Substitutions in a minibinder against an SDR family oxidoreductase

The target, an SDR family oxidoreductase or one domain of it: MTKAAINSLTRTIAIDFAPQIRCNAICPGFVRIANSEGDRTPDEVEKWIANIAKTYPLKRICSVEEIANVSLFLASDDSSYINGECIIVDGGRFVFDTHEF

The starting binder, 67 residues long: PPESKLIIIYKLGNIIYVLDFDGNKVHITTIPILKKEETKEYFIEIVERYKEKFGEEYKIIQFDLDN

Co-folded model of the target and the binder:
């Protein structure tokens, strides 16, 4: 499903089931998962991650824990007025990709 | 006072859904995975990390609706 379709679905749910239900989306960038490392030596993994990290403004890739922290924030009362939003969690990679050089 | 805390994590297509129930409030979070063929691997990892981080406080239930 595209980002536009996900945004549309998120907004529809957020409106149609308010106020008892809030609905938001998290759109992660590259996230390190265990199976992305299975075929490589430790040195190859470090080089591969370093090359990907160079393309990110924060110069590192995201962890699953960082995605989980955003999810908890959206579930908490600290975000009680956030509804129908798609939050890009990619360390600024999306803005970098659309930046004209 | 303690309240019911329940997380339901399910996978349908290339999207992982997290439903978070805390008392009368329901929060829905969607997590789209760009590569459809990797969605099951992300689902397994996300569920395990939620259980690791939140399993002491929340009851966590998982479904893979594509099976």
């Amino acid at each position: 499903m595209t980002k536009a379709a996900i945004n549309s679905l998120t907004r529809t749910i957020a409106i149609d089931f308010a106020p008892q239900i809030r609905c938001n989306a998290i759109c992660p960038g590259f996230v390190r998962i265990a199976n992305s490392e299975g075929d490589r030596t430790p040195d190859e993994v470090e080089k591969w991650i370093a090359n990907i990290a160079k393309t990110y403004p924060l110069k590192r890739i995201c962890s699953v824990e960082e995605i989980a922290n955003v999810s908890l924030f959206l579930a908490s009362d600290d975000s009680s007025y956030i509804n129908g939003e798609c939050i890009i969690v990619d360390g600024g990679r999306f803005v970098f990709d659309t930046h004209e050089f | 006072p303690p309240e019911s805390k329940l997380i339901i994590i399910y996978k349908l297509g290339n999207i992982i859904y997290v439903l978070d129930f805390d008392g009368n409030k329901v929060h829905i979070t969607t997590i789209p995975i760009l590569k459809k063929e990797e969605t099951k691997e992300y689902f397994i990892e996300i569920v395990e990390r939620y259980k690791e981080k939140f399993g002491e406080e929340y009851k966590i239930i998982q479904f893979d609706l594509d099976n």

The binder's third strand pairs, backbone to backbone, with the target strand around R22 to I26. Its first helix lies against the target's V64 to L72 helix and the loop holding V31 and I33. Every structure and binding effect here is a model's prediction, not an experimental finding. Substitutions always refer to the binder, and each trial starts from the incumbent, the best design so far.

Trial 1. What do E41Q and E45M, both in the first helix, do to the starting design? Result: The variant ranks far higher and becomes the incumbent. Q41 trades a hydrogen bond with target N35 for one to the backbone of target A34. E45 only grazed the target, whereas M45 lies against its V64, E65 and A68. Replacing a negative charge near target E65 with a hydrophobic chain plausibly helps, though neither substitution is tested alone.

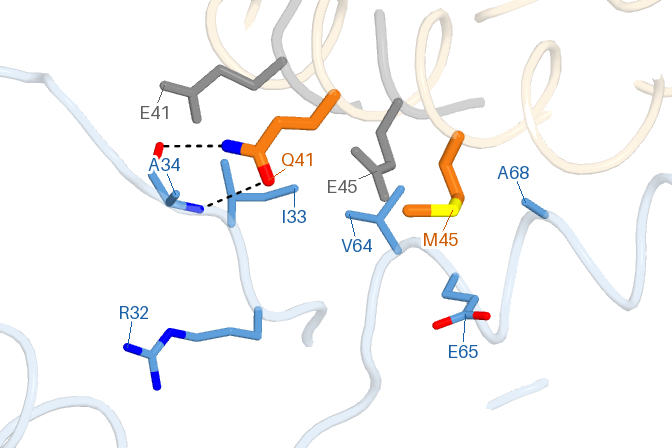
E41Q and E45M near target I33, A34, V64, E65 and A68, with the old binder laid onto the new pose; old side chains are gray, new ones orange and target residues blue. Dashes in these pictures mark polar contacts in a single prediction; only those that persist from model to model count as bonds in the text.

Trial 2. How does the design fare with I15V in the second strand and Q41F in the helix? Result: By the model, it is far less likely to bind. The shorter V15 loses target M1 and hardly reaches target I6. F41 still meets target I33, but its ring cannot make the hydrogen bond to target A34, a possible cause of the drop.

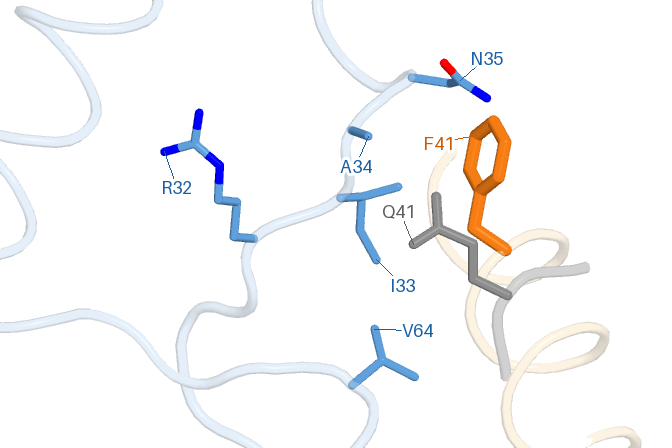
Q41F beside target I33, A34, N35 and V64.

Trial 3. What follows from T29N in the third strand, K35D in the next loop, and E37Y and M45Q in the helix? Result: The variant ranks far lower, and the model cannot place it reliably. T29 had touched target I26 and M45 the target helix, while K35 and E37 had no lasting partners. More polar side chains may suit the first two sites poorly, but there are no new contacts to check this against.

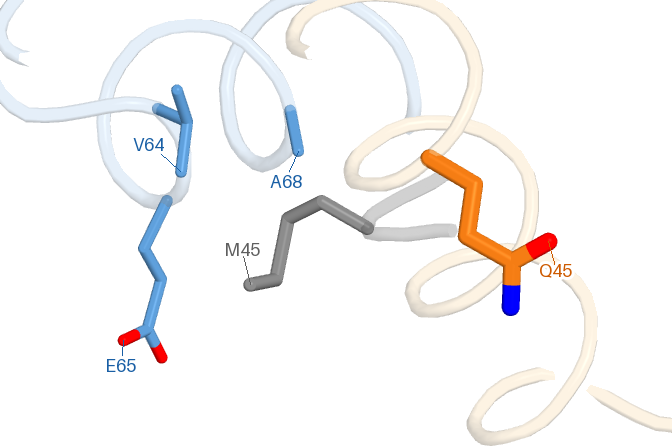
M45Q with target V64, E65 and A68.

Trial 4. Where do H27Q in the third strand and L34E in the loop leave the design? Result: It ranks far lower. H27 sat against target R22, L74 and A75, hydrogen bonding to target N24 and the L74 backbone. Q27 holds none of these, and the binder shifts. Position 34 has no stable contact either way, so the lost histidine is the likelier cause.

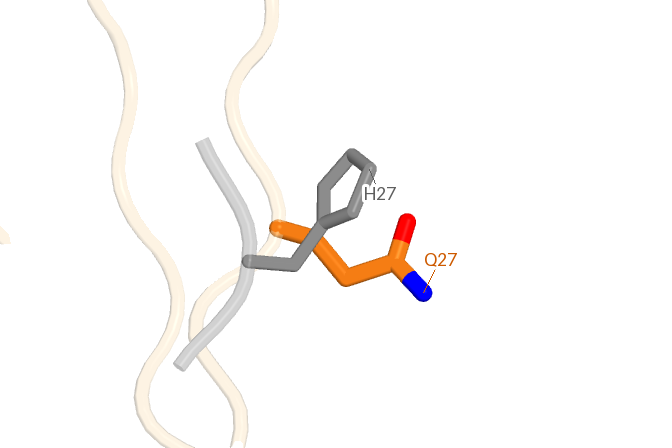
H27Q, with the old binder laid onto the new pose and no target residue near enough to draw.

Trial 5. What happens with K25L and I28W in the third strand, plus M45I and K53D in the helix? Result: Binding is much less likely, by the model, which finds no dependable arrangement. The changes remove K25's salt bridge to target D77 and alter the side chains that met target I21 and C23 (I28), V64 (M45) and L72 (K53). Tryptophan may be too bulky at the paired strands, but the four effects cannot be separated.

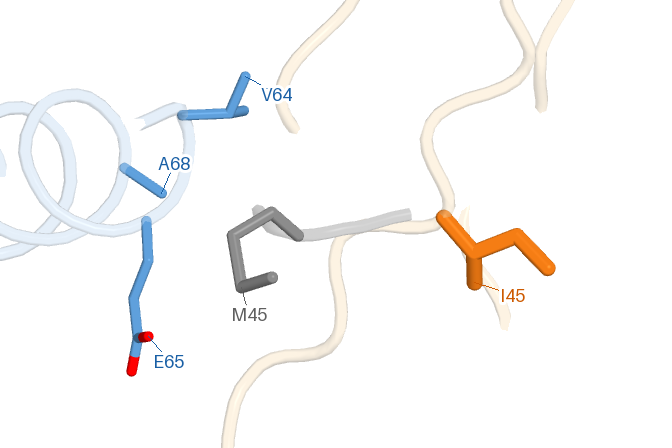
M45I near target V64, E65 and A68, with the variant laid onto the earlier pose.

Trial 6. What is the effect of I28L in the third strand with Y42H in the helix? Result: The pair ranks far below the incumbent. L28 keeps the backbone pairing and the contact with target C23 but loses target I21. H42 gives up target I67 while reaching target V31 and I33. Isoleucine's branched shape may fit the strand better, or histidine may be too polar for this hydrophobic patch.

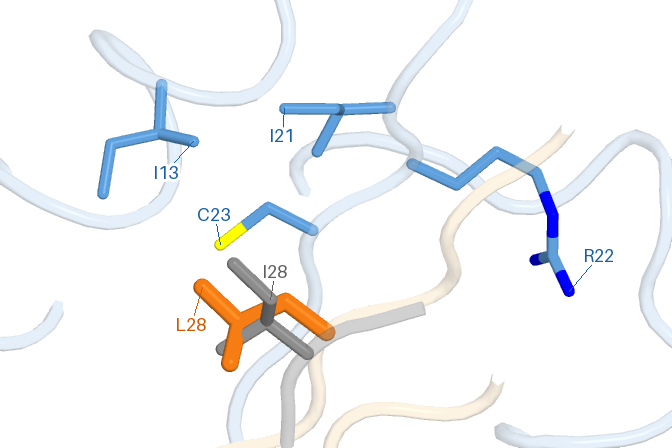
I28L among target I13, I21, R22 and C23.

Trial 7. How do D20V in the second strand and H27K, I28M and T30D in the third compare with the incumbent? Result: They rank far lower, with no trustworthy placement of the binder. D20 had touched target A75, and the other three formed the core of the strand interface. Lysine near target R22 and aspartate, a poor strand former, are both plausible liabilities.

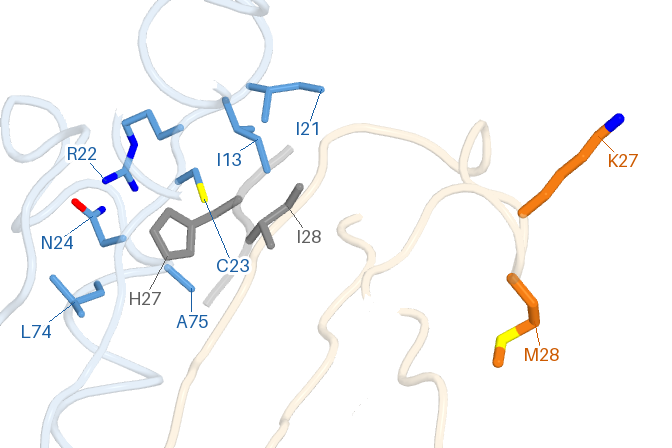
H27K and I28M near target I21, R22, C23, N24 and L74, with the variant laid onto the earlier pose.

Trial 8. What comes of Y42F and F54A, both in the helix? Result: The model finds this design far less likely to bind. F42 keeps target V64 and I67 and adds target V31 and I33. A54 loses a faint contact with target L72, and binder Q41 loses its hydrogen bond. These contacts do not clearly explain so large a fall; the F54 ring may also support the binder's own fold.

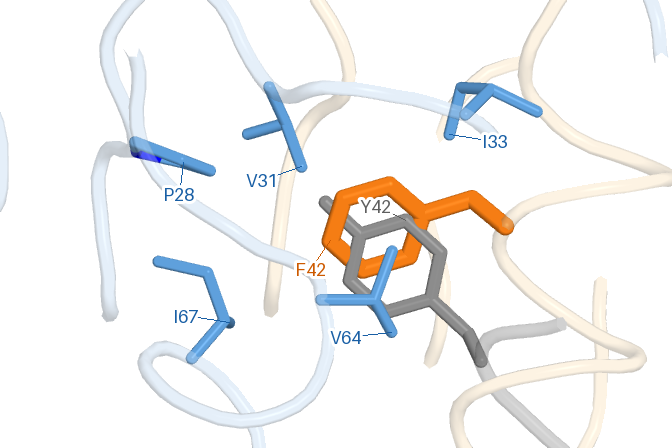
Y42F among target P28, V31, I33, V64 and I67.

Trial 9. What if Q41F is paired with N24Q, in the loop before the third strand? Result: The variant ranks lower. Q24 loses a backbone hydrogen bond to target Q20, and binder D22 comes near the like-charged target D77. F41 touches target I33 and A34 but again lacks the hydrogen bond. Together with trial 2, this suggests that a ring is a poor substitute for a polar tip here.

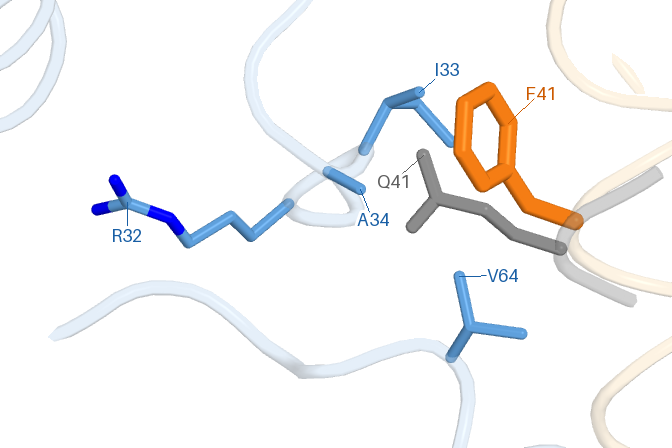
Q41F next to target R32, I33, A34 and V64.

Trial 10. What do K25R and T30I do in the third strand? Result: The design is more likely to bind, by the model, and becomes the incumbent. R25 gives up the salt bridge to target D77 and only brushes target Q20. I30 keeps threonine's backbone bonds to target N24 and I26 while adding contacts with target I6, L9, T10, C23 and A25. Filling this largely hydrophobic patch is the likely benefit, although it is not isolated.

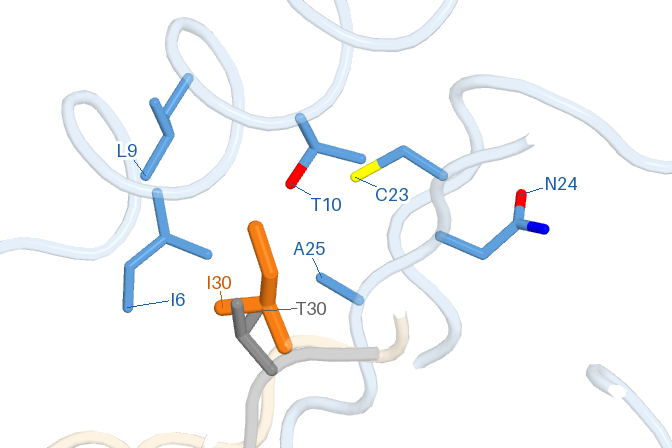
T30I among target I6, L9, T10, C23 and A25.

Trial 11. How do N24D and L34K in the loops, T29I in the third strand and Y42I in the helix fare? Result: This combination ranks higher, and all four substitutions are carried forward. T29 met target I26 and S71, whereas I29 meets target I26, L74 and A75. I42 adds target V31 to V64 and I67, and K34 now reaches target G29. D24 loses the backbone bond to target Q20. The added hydrophobic contact may outweigh that loss, but no single substitution can be credited.

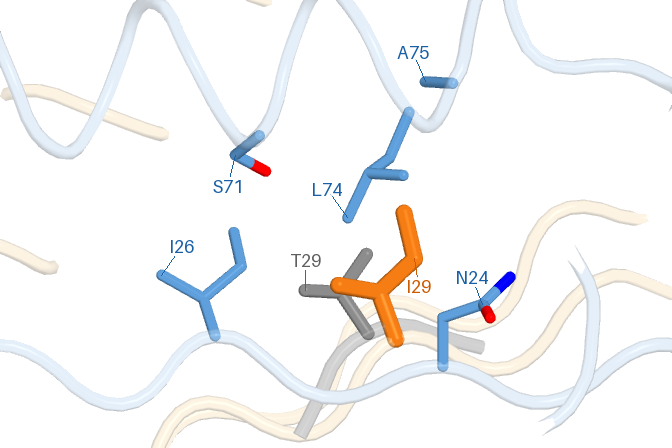
T29I beside target I26, S71, L74 and A75.

Trial 12. What is the outcome of I15V in the second strand and Q41E in the helix? Result: The ranking is essentially unchanged, and the incumbent stays. V15 loses target M1, so that contact appears dispensable here. E41 retains glutamine's contacts, including the hydrogen bond to the target A34 backbone. Keeping that bond seems to matter more than the residue's charge.

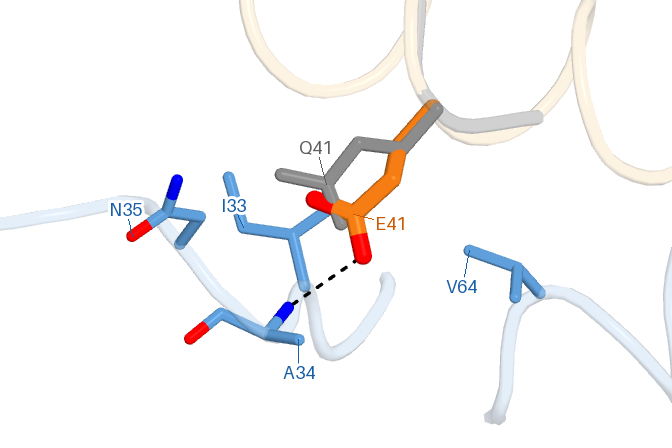
Q41E with target I33, A34, N35 and V64.

Trial 13. What happens with I33R in the loop and E38I in the helix? Result: The variant falls far down the ranking. R33 keeps target P28 and adds hydrogen bonds to the backbone of target P28 and G29. I38 touches target I33, as E38 did. However, binder P32, K34 and K35 lose target C27, G29 and F30, respectively. The new bonds may come at the expense of the whole loop's fit.

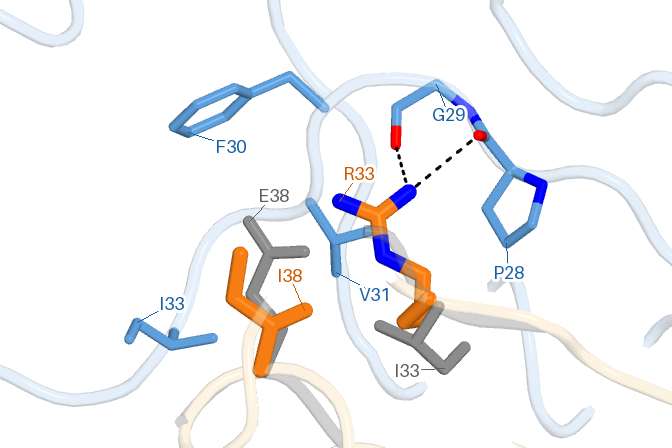
E38I and I33R near target P28, G29, F30, V31 and I33.

Trial 14. How does the helix take E38D and M45K? Result: By the model, binding is about as likely as before, so neither is kept. D38 still touches target I33. K45 keeps target V64 and turns methionine's contact with target E65 into a salt bridge. A long chain, neutral or positive, appears workable here.

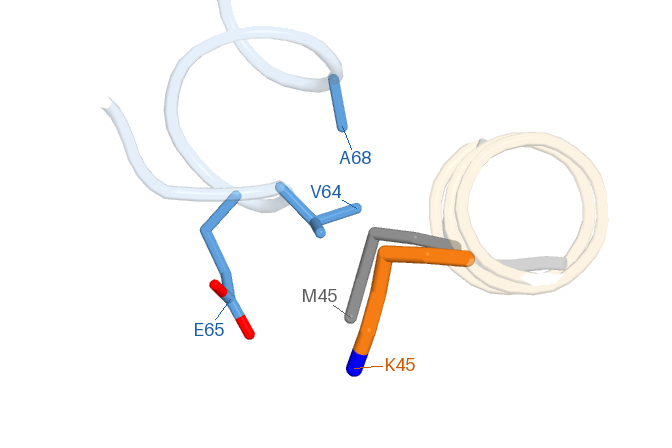
M45K facing target V64, E65 and A68.

Trial 15. What follows from P32L at the end of the third strand, with E38M, Q41E and Y50F in the helix? Result: The design ranks far lower. L32 adds target K3 and a backbone bond to target I26, M38 adds target F30, and E41 keeps its hydrogen bond while adding target V64. F50 stays in place but lacks the hydroxyl that bonded to target S71. That loss, or the loss of proline's rigidity, may outweigh the gains.

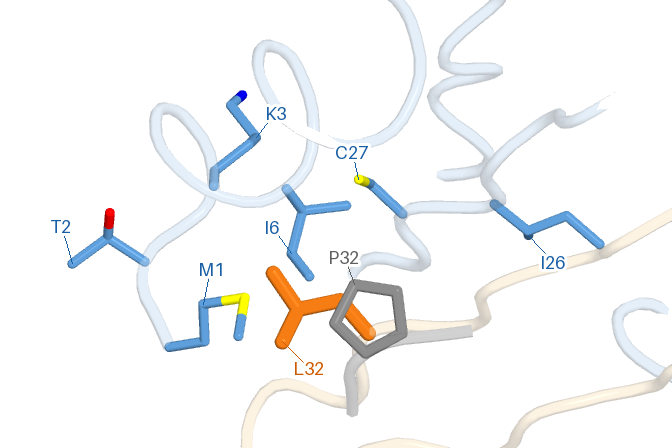
P32L near target M1, K3, I6, I26 and C27.

Trial 16. What do E37M and R49L do in the helix? Result: The variant is less likely to bind, by the model. R49 lay along target E65 and L72 and hydrogen bonded to target N69. L49 instead meets target I13 and F17, while position 37 moves from grazing target I33 to touching target I21. Such different partners suggest that the binder has moved, perhaps for want of arginine's polar anchor.

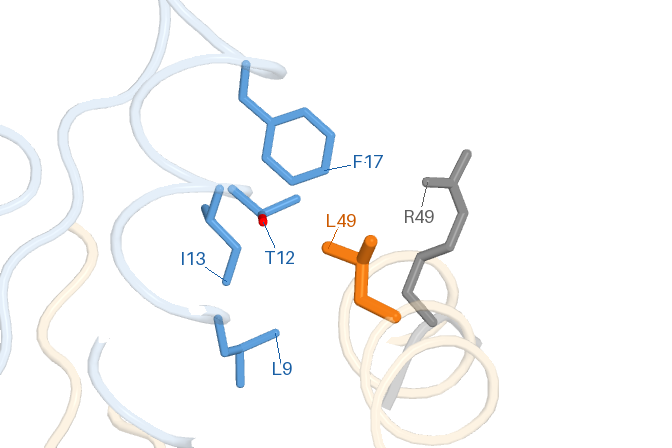
R49L near target L9, T12, I13 and F17, with the old binder laid onto the new pose.

The best design is the one from trial 11, carrying N24D, K25R, T29I, T30I, L34K, E41Q, Y42I and E45M. It ranks far above the start, and the model is confident of its interface.

Final sequence: PPESKLIIIYKLGNIIYVLDFDGDRVHIIIIPIKKKEETKQIFIMIVERYKEKFGEEYKIIQFDLDN

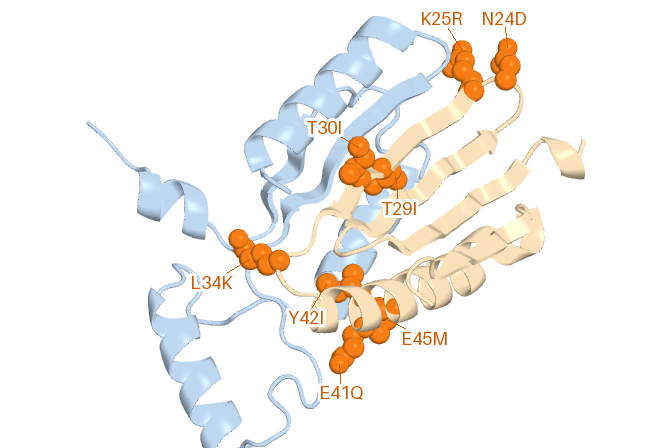
The final complex, with the target pale blue, the binder pale orange and side chains that differ from the start shown as orange spheres.

Since substitutions always came in groups, advice on single positions is inferred. The predictions favor a strand that pairs with the target through binder positions 26, 28 and 30, with hydrophobic side chains on both faces: I28 and I30 toward target I21, C23 and A25, and I29 toward target I26, L74 and A75. They favor keeping H27 for its bonds to target R22, N24 and L74, and P32 and I33 against target C27 and P28.

In the binder's helix, they favor glutamine or glutamate at 41 to reach the target A34 backbone, isoleucine at 42 for target V31, V64 and I67, and methionine or lysine at 45 beside target E65. R49 and Y50 supply hydrogen bonds to target N69 and S71, and F54 covers target L72. The predictions argue against phenylalanine at 41, replacing H27 or I28, and giving up the helix's polar anchors. Added contacts alone do not ensure a higher rank.